# Side-chain changes in a minibinder for a DUF4019 protein

The target was a DUF4019 domain-containing protein from Verrucomicrobiaceae: MKYLHITLAAVSSLALTQCEKASNAAAGKADMSFAKNAFESLAKGDSTVKEKIDWDTLNSMGQNVGAAYVQLPSETEKVNFQNAFVTQFSSSFRESGGSPDKFENWRVSYHDDLKTEVAADSGGGTVTITVTERDGKERVSGLGFIR

The starting design was an 86-residue minibinder: SKRDNIKSLRSAVQEVYDTWDLTPKLKELFEEILAVFDELINSDDPSDPDLAAQIIDLFEQIIAEADPPLKFVVLMRLNLFKHVQN

Co-folded model of the target and the binder:
């Protein structure tokens, strides 16, 4: 009787833990695919990626892009900023000799209720992409490069 | 404000200087550009064209010395600096 109660409680605790781990793994996998696709779009200069970025909170390469963006005085200047960012990302990436095909080992490097960090490796370092949710949709809120 | 954006750029340049393995020539160039950033930040005119031109020239010198990963990171900084100055 005593062993049966202890076993049942332990199984219940393990089941809750396994459900949480499975849910986190599934959420992280979807966010990894989203991050990889967004990175490839940025590398190509595909302007549709603008819809996948959280411009208000974006941190790019250690810079608080979001703070600069939200202070722009008009919607026209905000759209021009978005277009310039995408164009400059792709041109800088290409000019430096970068290619999205050189990035391997795509993985979730961190995941919790607030964000997923996705990483991929190249010969010169690691790209990191932070995925958050805004209005029920996945968005890129961080872009980094570390070595 | 423009000055705040320039301060943010300086912080990003400082982080590369502090955390990346740079050649002695690149370290010297980074130290020079950070000093010119300080002059611009502390000046009466954050759009001073002589100081802005010096920063752009130093960025271009860094890019000429940089390997591909550093070149990408510095090109992004140069392009944002040009945007902030407009």
């Amino acid at each position: 009787m005593k062993y049966l109660h202890i076993t049942l409680a332990a199984v219940s605790s393990l089941a809750l833990t396994q459900c949480e781990k499975a849910s986190n793994a599934a959420a992280g996998k979807a966010d990894m695919s989203f991050a990889k696709n967004a990175f490839e779009s940025l590398a190509k200069g595909d302007s549709t990626v603008k819809e996948k970025i959280d411009w208000d909170t974006l941190n790019s390469m250690g810079q608080n892009v979001g703070a600069a963006y939200v202070q722009l005085p008009s919607e026209t200047e905000k759209v021009n900023f978005q277009n310039a960012f995408v164009t400059q990302f792709s041109s800088s990436f290409r000019e430096s000799g970068g290619s999205p095909d050189k990035f391997e080992n795509w993985r979730v490097s961190y995941h919790d209720d607030l964000k997923t960090e996705v990483a991929a490796d190249s010969g010169g370092g690691t790209v990191t992409i932070t995925v958050t949710e805004r209005d029920g949709k996945e968005r890129v809120s961080g872009l980094g490069f570390i070595r | 404000s423009k000055r705040d954006n320039i301060k943010s750029l300086r912080s990003a340049v400082q982080e590369v200087y502090d955390t990346w393995d740079l050649t002695p020539k690149l370290k010297e160039l980074f130290e020079e550009i950070l000093a010119v950033f300080d002059e611009l930040i502390n000046s009466d005119d954050p759009s001073d064209p002589d100081l802005a031109a010096q920063i752009i020239d130093l960025f271009e010198q860094i890019i000429a010395e940089a390997d591909p990963p550093l070149k990408f990171v510095v090109l992004m900084r140069l392009n944002l600096f040009k945007h902030v100055q407009n």

The target site combined hydrophobic side chains, including Met61, Phe85, Phe89, Phe93 and Phe145, with polar ones such as Gln63, Ser92 and Arg147. The binder covered most of it with helix 4, while helix 1 lay beside the target's Gln63 loop and a binder loop reached toward Phe145.

All structures and outcomes were computed rather than measured, with each effect judged by comparing how the predicted interfaces scored. Each mutant was made from, and compared with, the best design up to that point, called the baseline. Changes always refer to binder residues.

## Helix 4 and its flanks

Glu15Ser shortened a helix 1 side chain that only grazed target Gly62. The mutant scored about level with the baseline and was not kept. Ser15 made no lasting contact with the target, suggesting that this position contributed little.

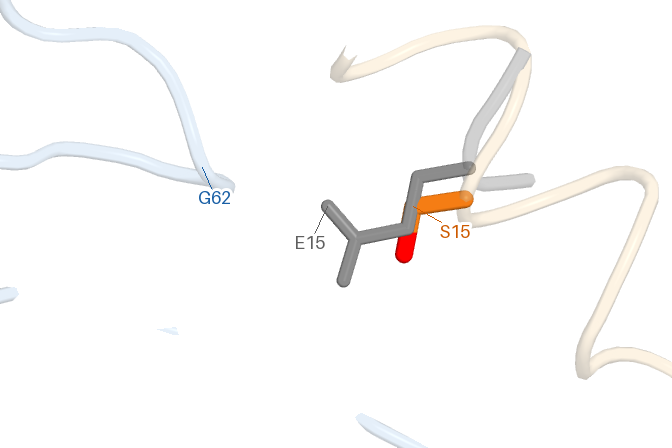
Glu15Ser near target Gly62, with the old side chain in gray, the new one in orange and the target in blue. Here and below, any dashes link polar atoms that lie close in one sampled model; the text goes by what most predictions agree on, which may be fewer bonds.

Phe72Tyr + Arg77Glu changed helix 4, where Phe72 sat among target Met61, Phe89, Ser92 and Phe93, and Arg77 lay against Met61 and hydrogen-bonded to its backbone. Predicted binding was weaker, and the binder could not be placed reliably. A buried hydroxyl or a negative charge beside a hydrophobic patch could each have been costly, but their effects were not separated.

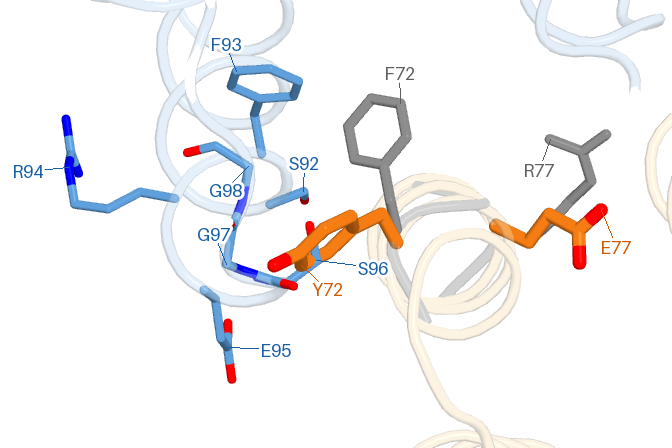
Phe72Tyr + Arg77Glu laid onto the baseline's pose, with target residues Ser92 through Gly98.

Lys71Phe replaced a helix 4 lysine that rested against target Glu95 and Ser96. This mutant scored below the baseline. Its position on the target was uncertain, though an aromatic ring was plausibly a poor match for those polar neighbors.

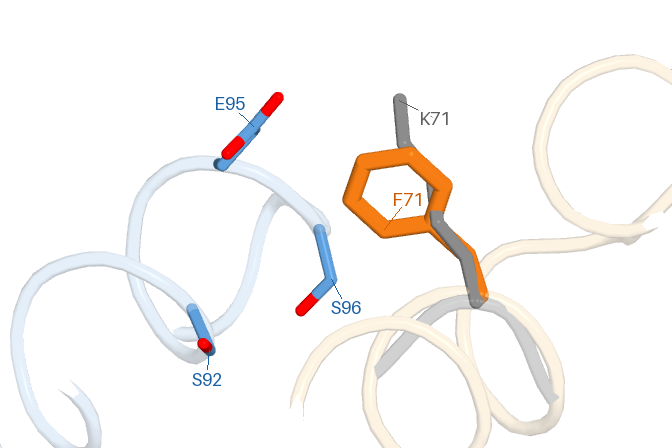
Lys71Phe laid onto the baseline's pose, beside target Ser92, Glu95 and Ser96.

Trp20Tyr altered the binder loop residue that leaned on target Phe145 and Arg147. The result was expected to be a weaker binder, with no well-defined bound arrangement. Tyrosine's smaller ring may have failed to cover the surface that tryptophan spanned.

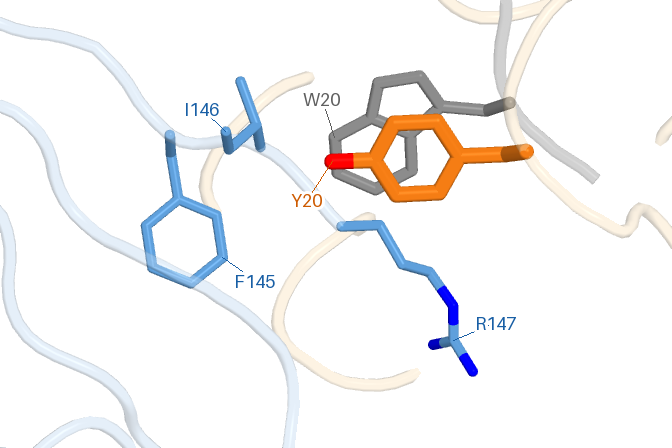
Trp20Tyr with target Phe145, Ile146 and Arg147.

Lys71Thr + His83Tyr changed both ends of helix 4, where Lys71 met target Glu95 and Ser96, and His83 met Phe81. Predicted binding hardly moved, so the baseline stayed. Thr71 kept target Ser96 and Tyr83 reached Ala84 as well as Phe81, but binder positions 71 and 75 both lost target Glu95. The gains and losses may have cancelled, or each may have been minor.

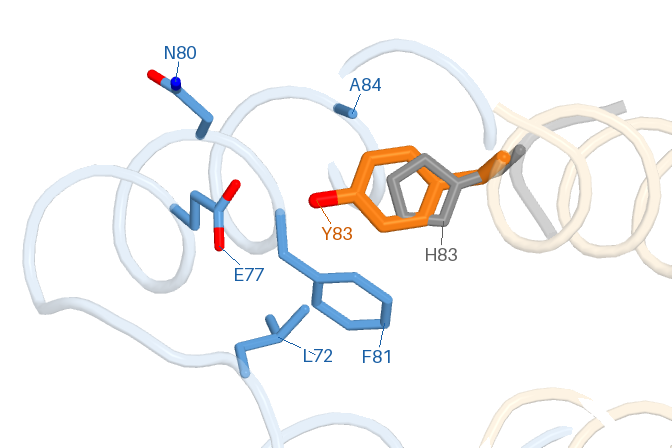
His83Tyr among target Leu72, Glu77, Asn80, Phe81 and Ala84.

Leu9Glu + Asp67Asn replaced a helix 1 leucine lying against target Gln63 and a loop aspartate just within reach of target Arg147. The pair scored below the baseline and gave no dependable model of the complex. Adding a charge at position 9 or removing one near the arginine might have been responsible.

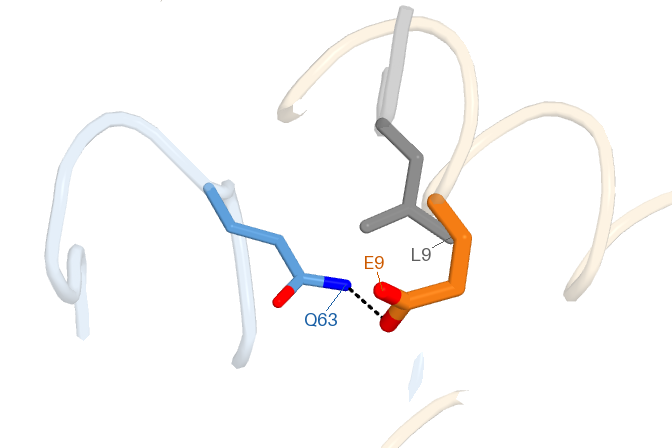
Leu9Glu beside target Gln63.

## Around target Met61 and Phe145

Arg77Phe exchanged the helix 4 arginine that touched target Met61 and hydrogen-bonded to its backbone. Predicted binding was stronger, and this mutant became the baseline. Phe77 gave up the hydrogen bond but stayed against Met61, while binder Asn5 gained contact with target Ala68. Aromatic rings pair well with methionine, and a neutral ring probably also avoided the cost of partly burying a charge.

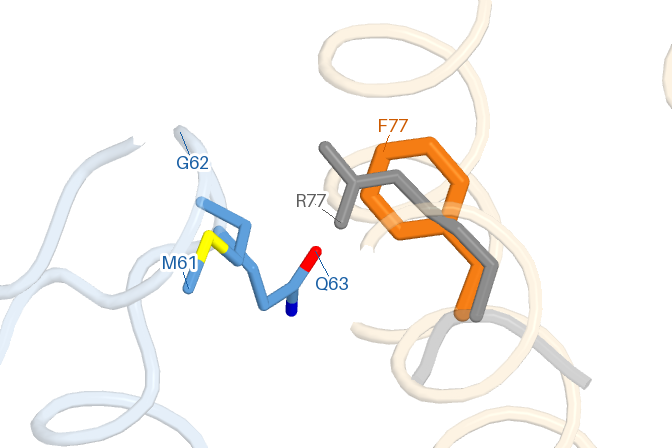
Arg77Phe with target Met61, Gly62 and Gln63.

Trp20Met put a flexible chain in place of the loop's indole ring, which contacted target Phe145 and Arg147. It scored below the new baseline, and its placement was unresolved. Taken with the tyrosine mutant, this suggested that neither hydrophobicity nor aromaticity alone could substitute for tryptophan's broad, flat surface.

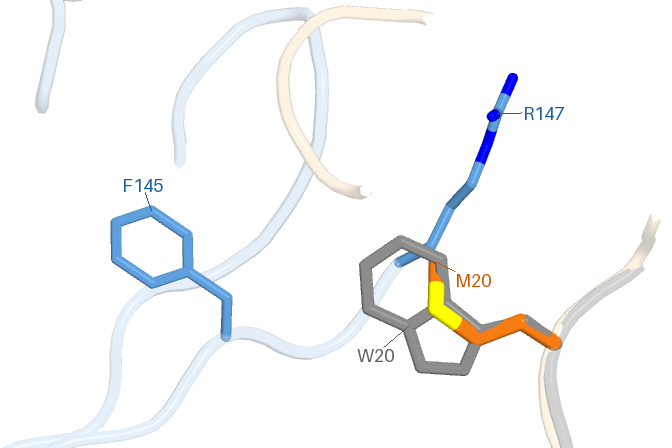
Trp20Met beside target Phe145 and Arg147.

Phe72Leu removed the helix 4 ring nestled among target Met61, Phe89, Ser92 and Phe93. Predicted binding was far weaker, and no trustworthy pose emerged. Leucine is hydrophobic but smaller and branched, so it probably could not fill the space or engage the target's rings as phenylalanine had.

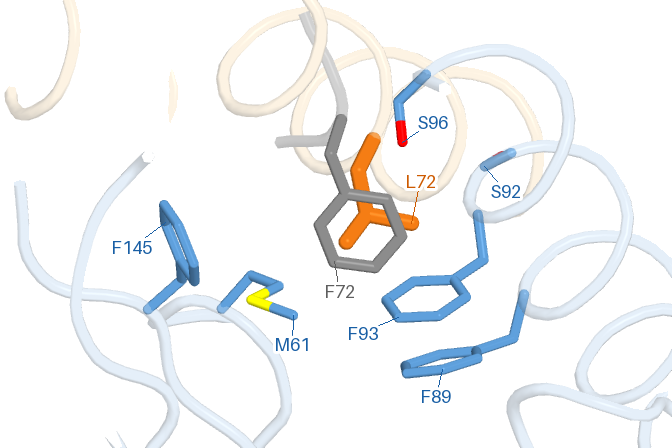
Phe72Leu among target Met61, Phe89, Ser92, Phe93 and Phe145.

Pro68Gly + Val73Pro changed the start of helix 4, where Pro68 brushed target Ser96 and Val73 now rested on Met61 and Phe145. The mutant scored far above the baseline and took its place. Both new residues touched the target only lightly, but binder Trp20 gained target Ile146, and binder Phe72 gained target Phe145. Glycine frees the backbone and proline restricts it, so together they may have reshaped this segment and seated the aromatics better. Neither change could be credited alone.

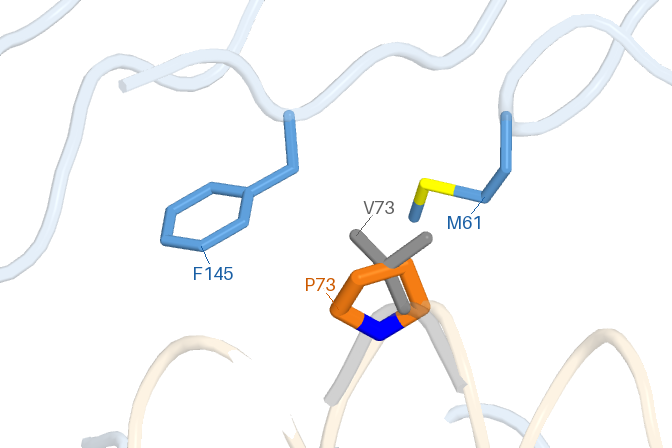
Val73Pro with target Met61 and Phe145.

## The edges at target Gln63 and Arg147

Leu9Thr placed a smaller, polar residue where helix 1's leucine had pressed against target Gln63. This mutant was expected to be a stronger binder and was carried forward as the baseline. Thr9 hydrogen-bonded to Gln63, although binder Ala12 lost its contact with that residue and binder Ser1 lost a backbone hydrogen bond to target Gln71. A neutral hydroxyl seemed to suit the glutamine's amide well enough to outweigh those losses.

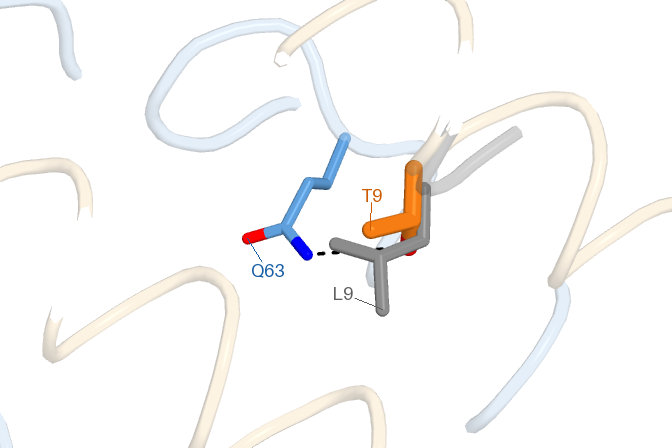
Leu9Thr beside target Gln63.

Trp20Asp replaced the loop tryptophan, by then spread across target Phe145, Ile146 and Arg147. Predicted binding weakened. Asp20 formed a salt bridge with Arg147 but no longer reached the hydrophobic residues. Binder Pro69 gained target Arg147, while binder Phe72 and Met76 lost target Phe145 and Ser92, respectively. The charge pair apparently could not repay the lost packing.

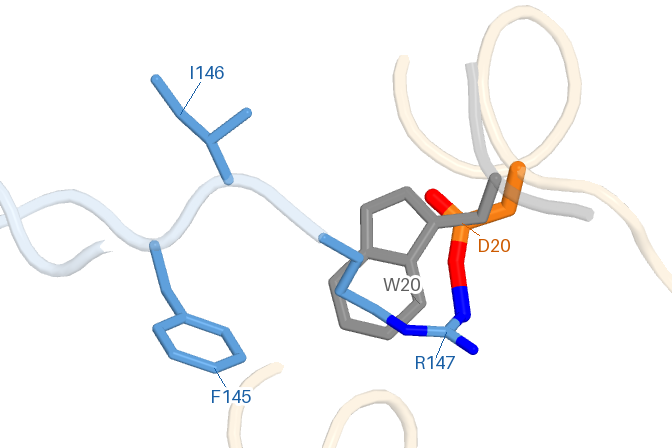
Trp20Asp with target Phe145, Ile146 and Arg147.

Asp67Tyr + Pro69Gln altered the entry to helix 4. In this baseline, Asp67 formed a salt bridge with target Arg147, and Pro69 lay on target Gly124 and Phe145. The mutant scored lower. Tyr67 found no stable partner, whereas Gln69 kept proline's neighbors. Losing the salt bridge was a plausible cause, though losing proline's rigidity could also have mattered.

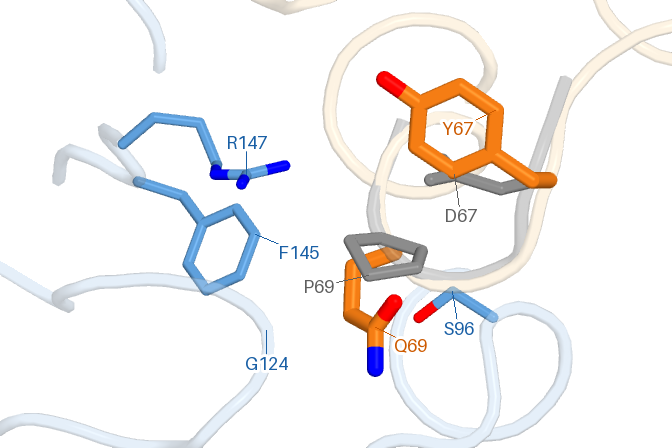
Asp67Tyr + Pro69Gln with target Ser96, Gly124, Phe145 and Arg147.

Gly68Leu + Pro73Tyr enlarged two helix 4 residues that made only glancing contact, Gly68 with target Ser96 and Pro73 with Met61 and Phe145. A much weaker binder was predicted. Leu68 reached target Ser96, Gly124 and Phe145 and made a backbone hydrogen bond to Arg147. Tyr73 lay against Met61 and Phe145, hydrogen-bonding to the latter's backbone, and binder Pro69 gained Arg147. However, binder Trp20 lost target Phe145, Ile146 and Arg147, suggesting that the added bulk displaced something more valuable than it supplied.

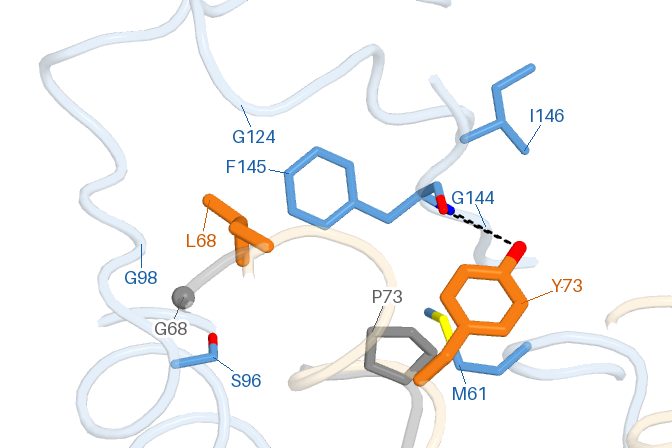
Gly68Leu + Pro73Tyr with target Met61, Ser96, Gly124, Phe145 and Ile146.

## Along helices 1 and 4

Asn5Asp + Asn79Gly changed one residue in each helix. Asn5 touched target Ala68, while Asn79 lay against target Gln88 and hydrogen-bonded to Ser92. Predicted binding was essentially unchanged, and the pair was not kept. Asp5 retained Ala68, but Gly79 lost the hydrogen bond and only skimmed Gln88. Compensation may have come from binder Ser1 regaining its bond to target Gln71 and binder Met76 reaching Gln88.

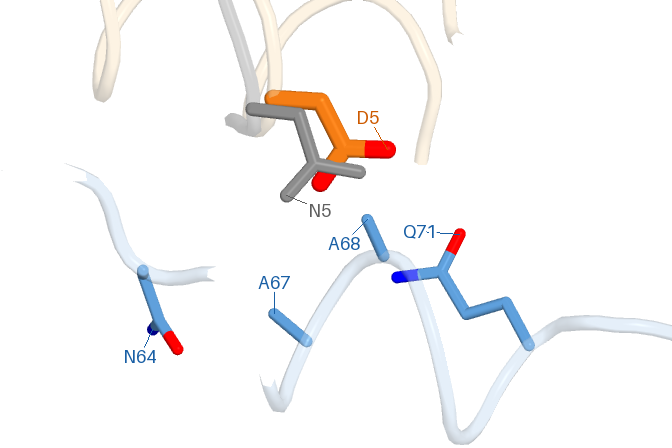
Asn5Asp near target Asn64, Ala67, Ala68 and Gln71.

Val84Ile lengthened a side chain near the end of helix 4 that had marginal contact with target Ala68. It scored on a par with the baseline, which stayed in place. Ile84 had no persistent target contact, as might be expected at the fringe of the site.

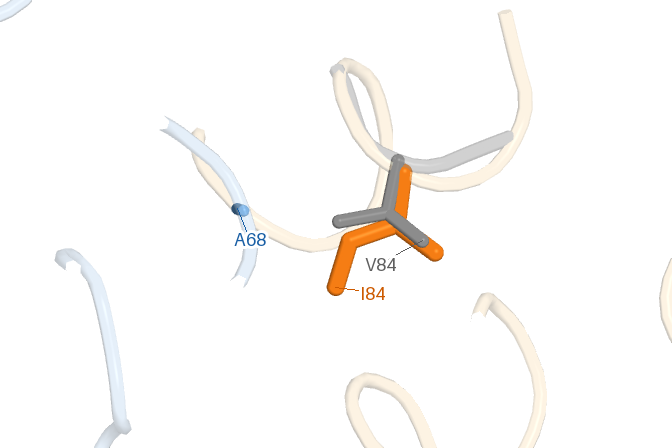
Val84Ile near target Ala68.

Asn5Ile made the helix 1 residue facing target Ala68 hydrophobic. Predicted binding was about the same, and the change was not adopted. Ile5 touched target Ala67 as well as Ala68, but the extra contact brought no evident benefit, so position 5 appeared tolerant of different chemistries.

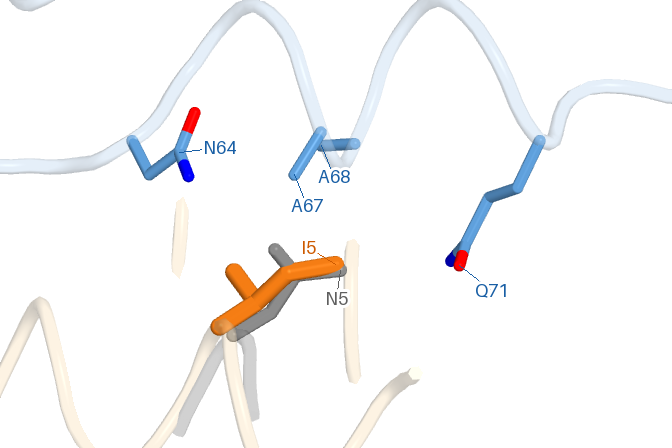
Asn5Ile near target Asn64, Ala67, Ala68 and Gln71.

Pro73Tyr, this time alone, replaced the helix 4 proline that sat lightly against target Met61 and Phe145. The mutant scored below the baseline. Tyr73 again contacted both and hydrogen-bonded to the Phe145 backbone, and binder Lys71 gained target Glu95. Yet binder Trp20 lost Phe145 and Ile146, and binder Asp67 lost its salt bridge to Arg147. Tyrosine alone thus seemed to crowd this edge, and the larger drop with Gly68Leu suggested that leucine had compounded the damage.

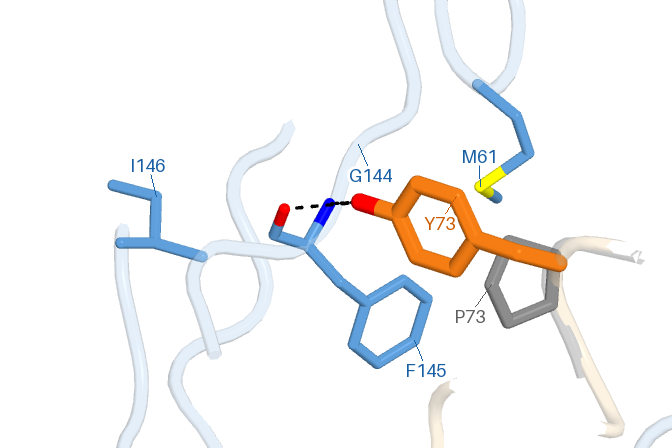
Pro73Tyr with target Met61, Gly144, Phe145 and Ile146.

Ala12Arg + Leu75Ser changed a helix 1 alanine next to target Gly62 and a helix 4 leucine lying across target Ser92 and Glu95. Predicted binding fell sharply. Arg12 stayed against Gly62, but Ser75 kept only a faint contact with Ser92. Binder Pro73 settled onto target Phe145, while binder Asn5, Ser8 and Trp20 lost their links to target Ala68, Asn64 and Ile146, respectively. Such scattered losses suggested that the binder had shifted, through arginine's bulk, the missing leucine or both.

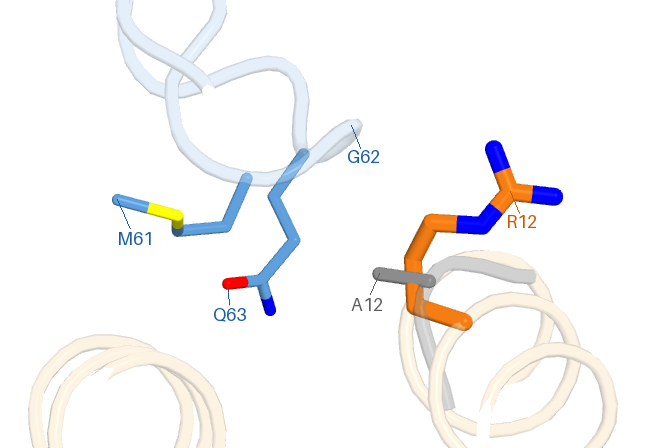
Ala12Arg beside target Met61, Gly62 and Gln63.

## The whole interface

The best design of the series carried Leu9Thr + Pro68Gly + Val73Pro + Arg77Phe. It scored far above the starting design, and its interface was predicted with confidence.

Its sequence was: SKRDNIKSTRSAVQEVYDTWDLTPKLKELFEEILAVFDELINSDDPSDPDLAAQIIDLFEQIIAEADGPLKFPVLMFLNLFKHVQN

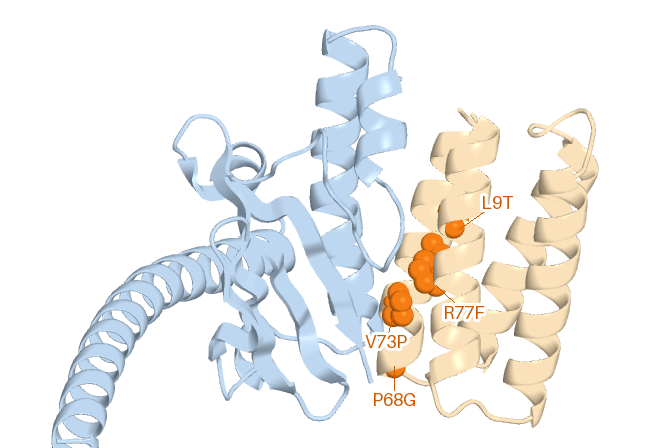
The final complex, with the target in pale blue, the binder in pale orange and the side chains that differ from the start as orange spheres.

The predictions favored an interface built on well-fitted aromatic side chains. On the binder, that meant phenylalanine at 72 among target Met61, Phe89, Phe93 and Phe145, another phenylalanine at 77 against target Met61, and tryptophan at 20 across target Phe145, Ile146 and Arg147. Binder Met76 and Leu80 extended this hydrophobic face, although neither was varied.

Around that core, the predictions favored a small, neutral hydrogen-bonding residue at binder position 9 for target Gln63, and the combination of glycine at 68 with proline at 73. Binder Ala12, Leu75, Pro69 and the salt-bridging Asp67 also looked worth keeping, though the evidence came only from paired changes. Binder positions 5, 15 and 84 accepted the substitutions tried, as did 79 and 83 within pairs.

The changes to avoid, by these predictions, were smaller side chains at binder positions 20 and 72, phenylalanine at 71, and a bulky residue at 73, especially with another at 68. Added hydrogen bonds or salt bridges did not strengthen predicted binding when they came at the expense of the packing made by binder Trp20.